Q: A glutamate on a strand of the target, flanked by an arginine and a leucine, sits at the heart of this site. Which proteins meet there?
The target, a CHY-type domain-containing protein from Gulosibacter sp. 10: MGAMNERARRPPRVLGPTIDDETRCVHYHGPTDVIAIKFKCCDEYYPCHRCHEEAAGHPARQWPEREALEPAVLCGRCRRELPVLEYMAVSACPGCGARFNERCSLHYPLYFAFGPETIGGEGSGKINE
The starting nanobody, numbered sequentially: QVQLQESGGGLVQAGGSLRLSCAASGSIPNINADGWYRQAPGKEREFVAGITSSGSTAYADSVKGRFTISRDNDTVYLQMNSLKPEDTAVYYCAALIRSDRGDYHYHRYWGQGTQVTVSS

Co-folded model of the target and the binder:
């Protein structure tokens, strides 16, 4: 029973070819490229879909809307997790204020089977491509 | 340490309404999201609705337009309108909570459940 919370006191690890301590990677390393995604298929964080594709050895799987509350997004600056639904609703980290890349929504279909159009009870389908 | 208590369940006729509440007690360091799930006999627990600290919501397709999730401080509500017999289930609230200082992860905590029965 001794060290029950030791894992919780360590930041989640991030795999793939990162280039700095804020989870920027060889593929995306602008000032606002500071997030990593936990992939449903393996439960591991990578900075981007290409990092996972190149290193993981298996195909990625999308998070469905029924799992929108899963804490599968990581702020690279403060290393705190965010639920997918929260990440889609903010432009900066709620914990530390780091700005997120606003163009990340163009890549949502690589990670998530839903997007901003379906949030809040909308009847529209998932984001194409 | 955190205890979630659902209330508001009961028996209602099809077409009726119920409002579920989920109150949190104990030590509640940081709740970032809350949700409602349900489990009918012989079936797996399924997502119903979720809400984040920023107020964003998500709903299962089967309840969109009929159910509304909301939050007032540490109490989460599920307004259920136009109820159908298919909505009969035990409803559970859940909270994503970061336990203490230095914790980078969220943990999911569950309530005990409240029965909703919709008669035809």
């Amino acid at each position: 029973m001794g060290a029950m919370n030791e894992r919780a006191r360590r930041p989640p690890r991030v795999l793939g070819p990162t280039i700095d301590d804020e989870t920027r990677c060889v593929h995306y390393h602008g000032p606002t490229d500071v997030i990593a995604i936990k992939f449903k298929c393996c439960d591991e964080y990578y900075p981007c879909h290409r990092c996972h594709e190149e290193a993981a050895g298996h195909p990625a799987r999308q998070w469905p809307e029924r799992e929108a509350l899963e804490p599968a997004v990581l702020c690279g600056r403060c290393r705190r997790e965010l639920p997918v639904l929260e990440y889609m609703a903010v432009s900066a980290c709620p914990g530390c204020g780091a700005r997120f890349n606003e163009r990340c929504s163009l890549h949502y279909p690589l990670y998530f089977a839903f997007g901003p159009e379906t949030i809040g009870g909308e009847g529209s389908g998932k984001i194409n491509e | 340490q955190v205890q979630l208590q659902e209330s508001g369940g009961g028996l209602v006729q099809a077409g009726g309404s119920l409002r579920l509440s989920c109150a949190a007690s104990g030590s509640i360091p940081n709740i970032n999201a809350d949700g409602w799930y349900r489990q009918a006999p012989g079936k797996e627990r399924e997502f119903v609705a979720g809400i984040t600290s920023s107020g964003s919501t998500a709903y299962a397709d089967s309840v969109k337009g009929r159910f509304t999730i909301s939050r007032d401080n540490d109490t989460v509500y599920l307004q259920m309108n136009s109820l159908k017999p298919e909505d009969t289930a035990v409803y559970y609230c859940a909270a994503l909570i970061r336990s203490d200082r230095g914790d980078y992860h969220y943990h999911r905590y569950w309530g005990q459940g409240t029965q909703v029965t919709v008669s035809s």

A: That glutamate is the target's E81. The binder's CDR3 lies along its strand, while CDR2 meets the target helix bearing L85 and E86. All structures and outcomes here are predictions and may not reflect real binding. Each round's substitutions are made on the reference, the best binder so far.

Q: Would R98->Y in CDR3 be a step backward?

A: No, a predicted step forward, and it becomes the reference. Arginine lay against target R80, positive beside positive. Tyrosine still packs there without the charge, which may help, although binder Y104 loses a backbone hydrogen bond to target E81.

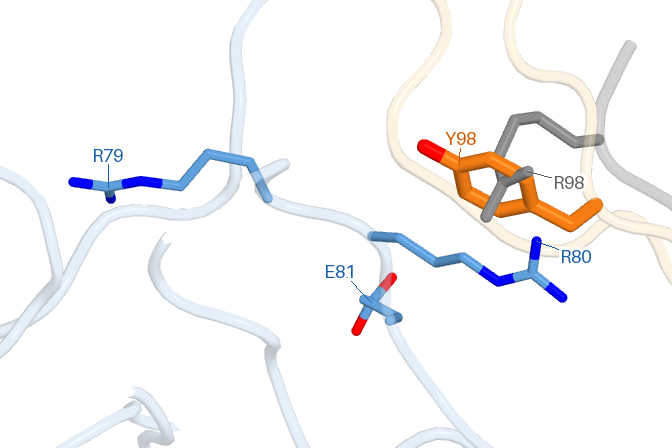
R98->Y near target R79, R80 and E81, with the old side chain gray, the new orange and the target blue. Here and below, any dashes link polar atoms that lie close in one sampled model; the text counts only contacts that most of the models share.

Q: Does combining N32->S in CDR1 with H105->R and Y106->L in CDR3 enhance binding?

A: Yes, in the model, and all three carry forward. S32 settles against target P83, and R105 packs on target E81, where histidine made a hydrogen bond. L106 gives up tyrosine's bonds to target R80 and E86 but keeps the nonpolar contacts with P71, L82 and P83, which suit leucine. Binder T52 and S54 gain hydrogen bonds to E86. The credit cannot be divided.

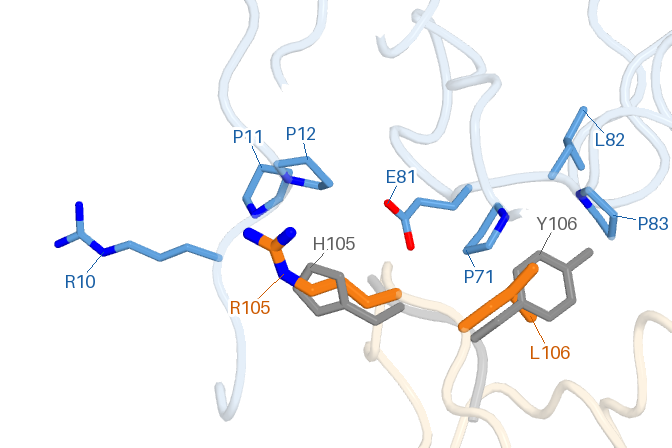
Y106->L and H105->R near target P12, P71, E81, L82 and P83.

Q: Judge G35->P in CDR1 with S56->H in CDR2: does binding drop?

A: Yes, predicted binding drops sharply, with no reliable placement of the binder. G35 grazed target L69, and S56 rested on target L85. Proline might distort the backbone, or histidine might crowd the helix.

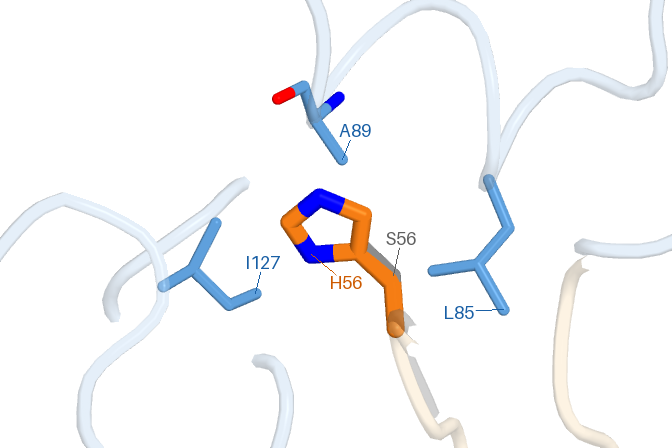
S56->H, overlaid on the reference's pose, near target L85, A89 and I127.

Q: Is binding increased, decreased or unchanged by S32->M with Y59->F in CDR2?

A: Essentially unchanged, by prediction. Methionine keeps the contact with target P83 and reaches P94, while either ring at 59 only brushes target E65. Binder D100 loses its salt bridge to target R9.

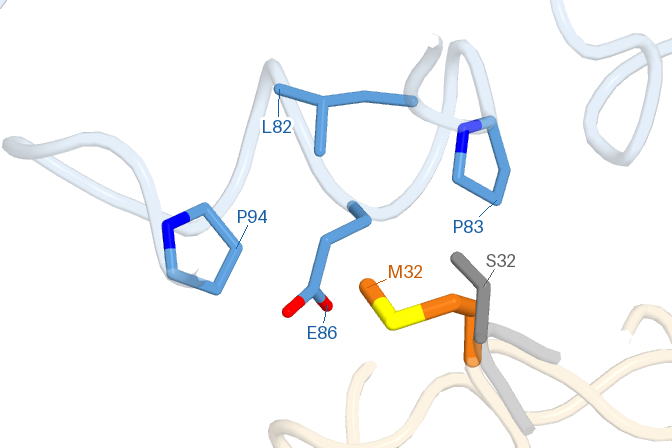
S32->M near target L82, P83, E86 and P94.

Q: How would you describe the impact of N30->W in CDR1 with G50->M and S54->R in CDR2?

A: Strongly negative, most likely, and the model finds no convincing complex. N30 and G50 had only glancing contacts, and S54 hydrogen-bonded to target E86. All three replacements are larger, so crowding is plausible.

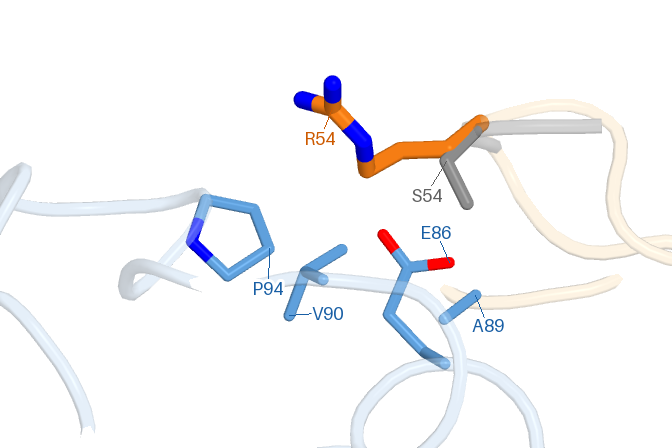
S54->R, overlaid on the reference's pose, near target E86, A89, V90 and P94.

Q: For affinity, is S56->A with S99->R in CDR3 enhancing, neutral or detrimental?

A: Neutral, as computed. Alanine rests on target L85 as serine did, so the hydroxyl seems dispensable. S99 had no lasting partner, and arginine only skims target N5.

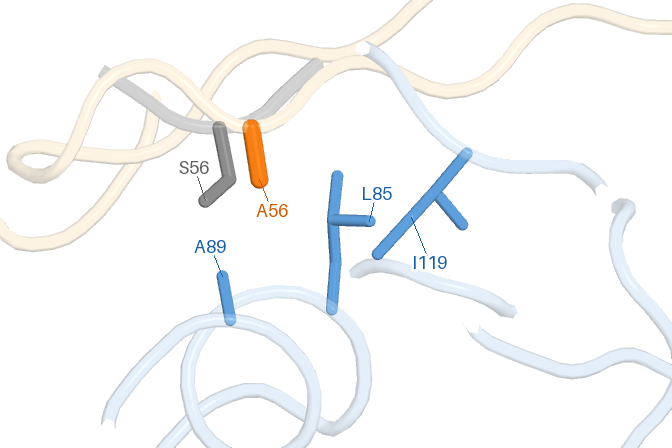
S56->A near target L85, A89 and I119.

Q: Would D34->T in CDR1 set the binder back?

A: No, the prediction is more like standing still. Both side chains hardly reach target L69, so the charge here appears to matter little.

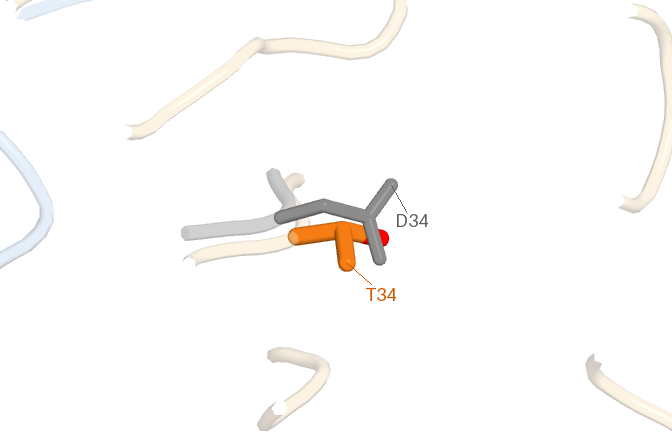
D34->T, with no target residue close enough to draw.

Q: Does G35->N with G50->A enhance binding?

A: No, it greatly reduces predicted binding and leaves the binding mode uncertain. Both glycines lay lightly against target L69, and G50 also against L85. Even modest side chains may not fit, though neither substitution is tested alone.

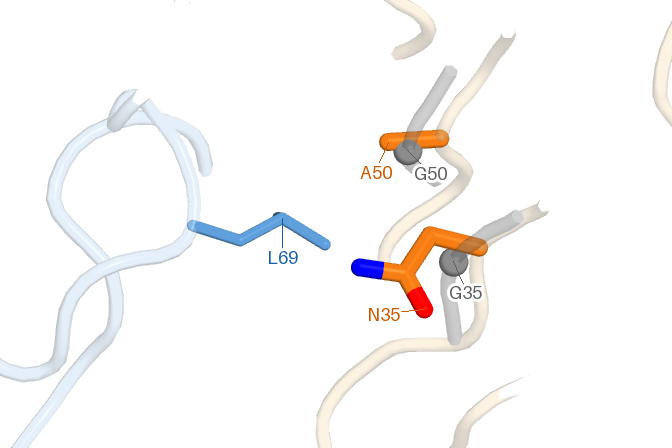
G50->A and G35->N near target L69.

Q: Judge S54->D with Y104->F and L106->N in CDR3: does binding drop?

A: Yes, it is expected to drop. D54 loses serine's hydrogen bond to target E86, which an acid would tend to repel. F104 still lies on target R9 to P11 but lacks the backbone pairing with E81. Polar N106 bonds to that residue's backbone yet abandons target P71, L82 and P83. Any of these losses could contribute.

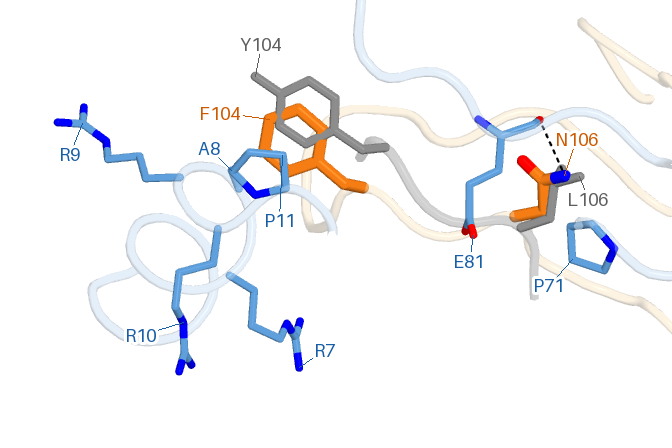
Y104->F and L106->N near target R9, R10, P11, P71 and E81.

Q: How would you classify binding with S54->G, Y98->R and R105->Y?

A: About unchanged in the model. G54 loses the bond to target E86, while binder S32 gains one. Y105 keeps arginine's packing and adds a bond to the backbone of target R10. R98 retains the bond to target E81's backbone but restores the like charge beside R80, so that pairing is tolerable in this combination.

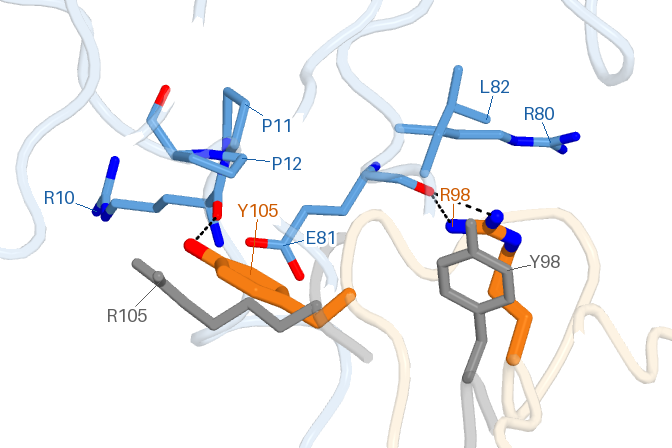
R105->Y and Y98->R near target R10, P12, R80 and E81.

Q: What is the impact of D34->F with T52->H and A58->F in CDR2?

A: Very negative, most likely. F34 stays marginal. H52 keeps threonine's bond to target E86 but leaves L85, while F58 extends alanine's L85 contact to target A68 and T118. Binder S32, S54 and S56 all lose contacts, suggesting that the added rings displace their neighbours.

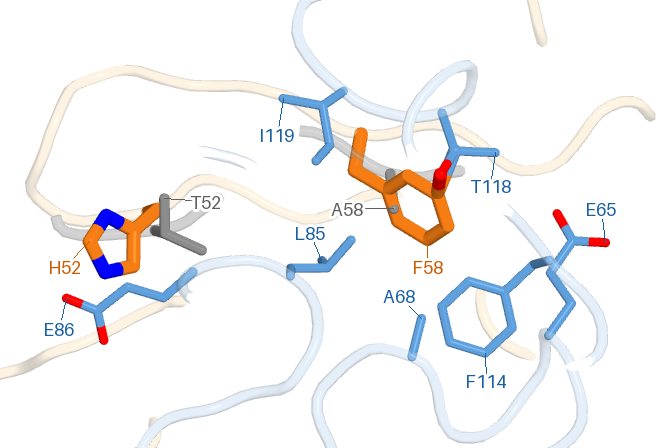
A58->F and T52->H near target A68, L85, E86 and T118.

Q: Classify S56->T with D103->S and L106->Y in CDR3: enhancing, neutral or detrimental?

A: Severely detrimental, by prediction. T56 still meets target L85, but S103 loses the backbone bond to target R80, and Y106 loses target P71 and the bond to E81. Binder T52 and S54 release target E86, and Y98 loses its bond to E81. Both loops may have shifted.

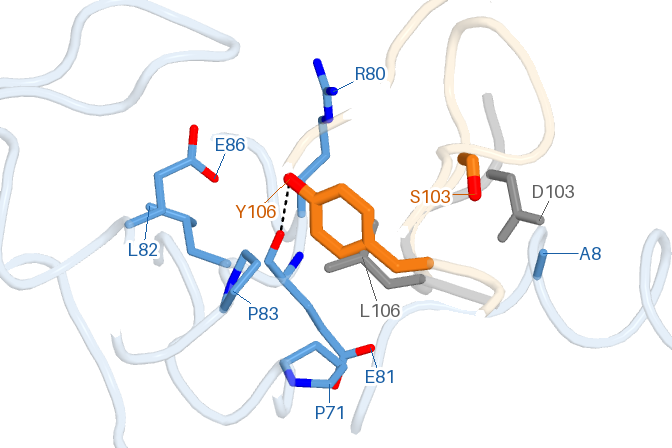
L106->Y and D103->S near target P71, R80, E81, L82 and P83.

Q: Would S56->A with A58->L be a step backward?

A: No, a modelled step forward, and both enter the reference. L58 reaches beyond target L85 to E65, F114 and T118, while A56 touches L85 only lightly. Binder K64 loses its salt bridge to target E65. Since A56 was part of a neutral pair earlier, leucine filling this largely nonpolar patch is the likelier cause.

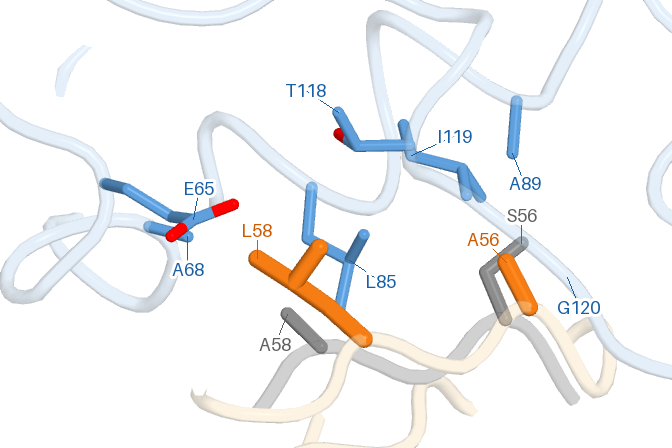
A58->L and S56->A near target E65, A68, L85, A89 and T118.

Q: Does S99->R alone enhance binding?

A: No, predicted binding is about the same. Neither side chain finds a steady partner on the target.

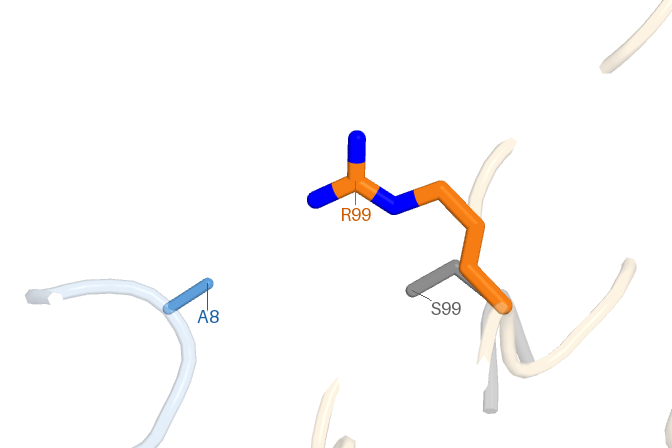
S99->R near target A8.

Q: Judge S99->R with D100->S in CDR3: does binding drop?

A: No, it holds steady in the model. R99 remains unengaged, and S100 replaces the salt bridge to target R9 with a hydrogen bond.

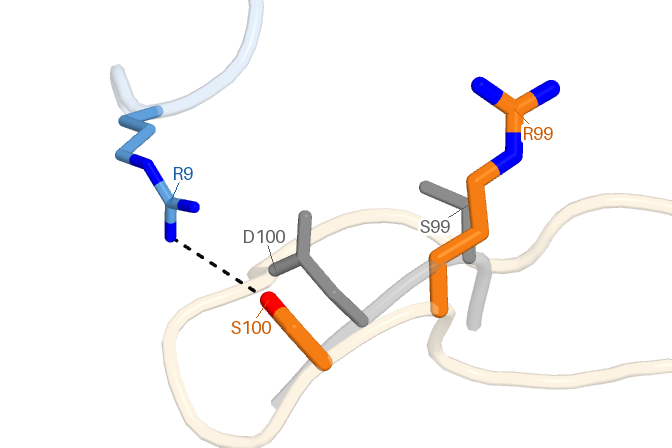
D100->S and S99->R near target R9.

Q: Does D100->S by itself leave binding increased, decreased or unchanged?

A: Roughly unchanged, as predicted. Serine makes no lasting contact this time, so the salt bridge to target R9 seems to contribute little.

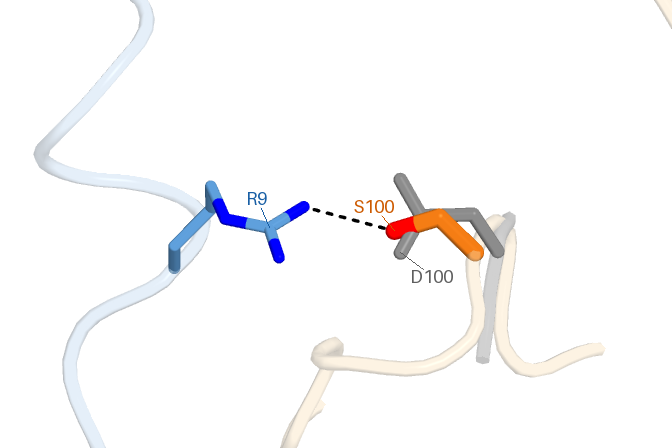
D100->S near target R9.

Q: Which design is best overall?

A: The one carrying N32->S, S56->A, A58->L, R98->Y, H105->R and Y106->L. It is predicted to bind far better than the start, with a confidently modelled interface.
Its sequence: QVQLQESGGGLVQAGGSLRLSCAASGSIPNISADGWYRQAPGKEREFVAGITSSGATLYADSVKGRFTISRDNDTVYLQMNSLKPEDTAVYYCAALIYSDRGDYRLHRYWGQGTQVTVSS

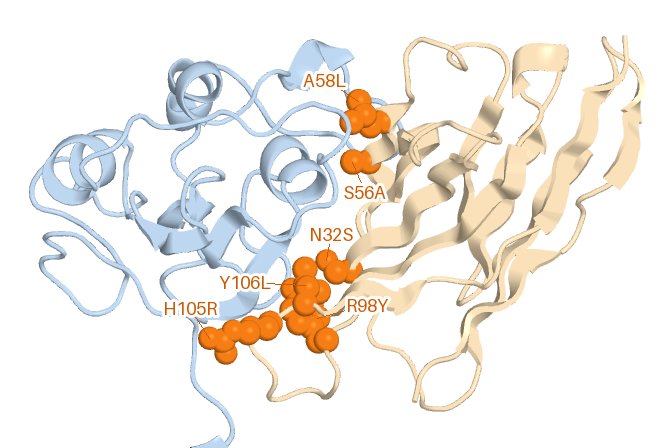
The final complex, with the target pale blue, the binder pale orange and the changed side chains as orange spheres.

Q: What does this target want from a binder?

A: The predictions favor a CDR3 that hydrogen-bonds to the backbone of the target's R80 and E81 strand, with binder Y104 lying across target R9 to P11. They favor leucine at 106 against target P71, L82 and P83, and at 58 against target L85, F114 and T118. Tyrosine suits 98, though arginine can be tolerated. Small polar side chains at 32 and 52 to 54 supply bonds to target E86. Binder F47 covers target R66 and L69, and R108 pairs with target E70.

Binder positions 99 and 100 look permissive. The predictions argue against replacing G35 and G50, loading CDR2 with bulky side chains, or putting asparagine or tyrosine at 106, although each warning rests on combined substitutions.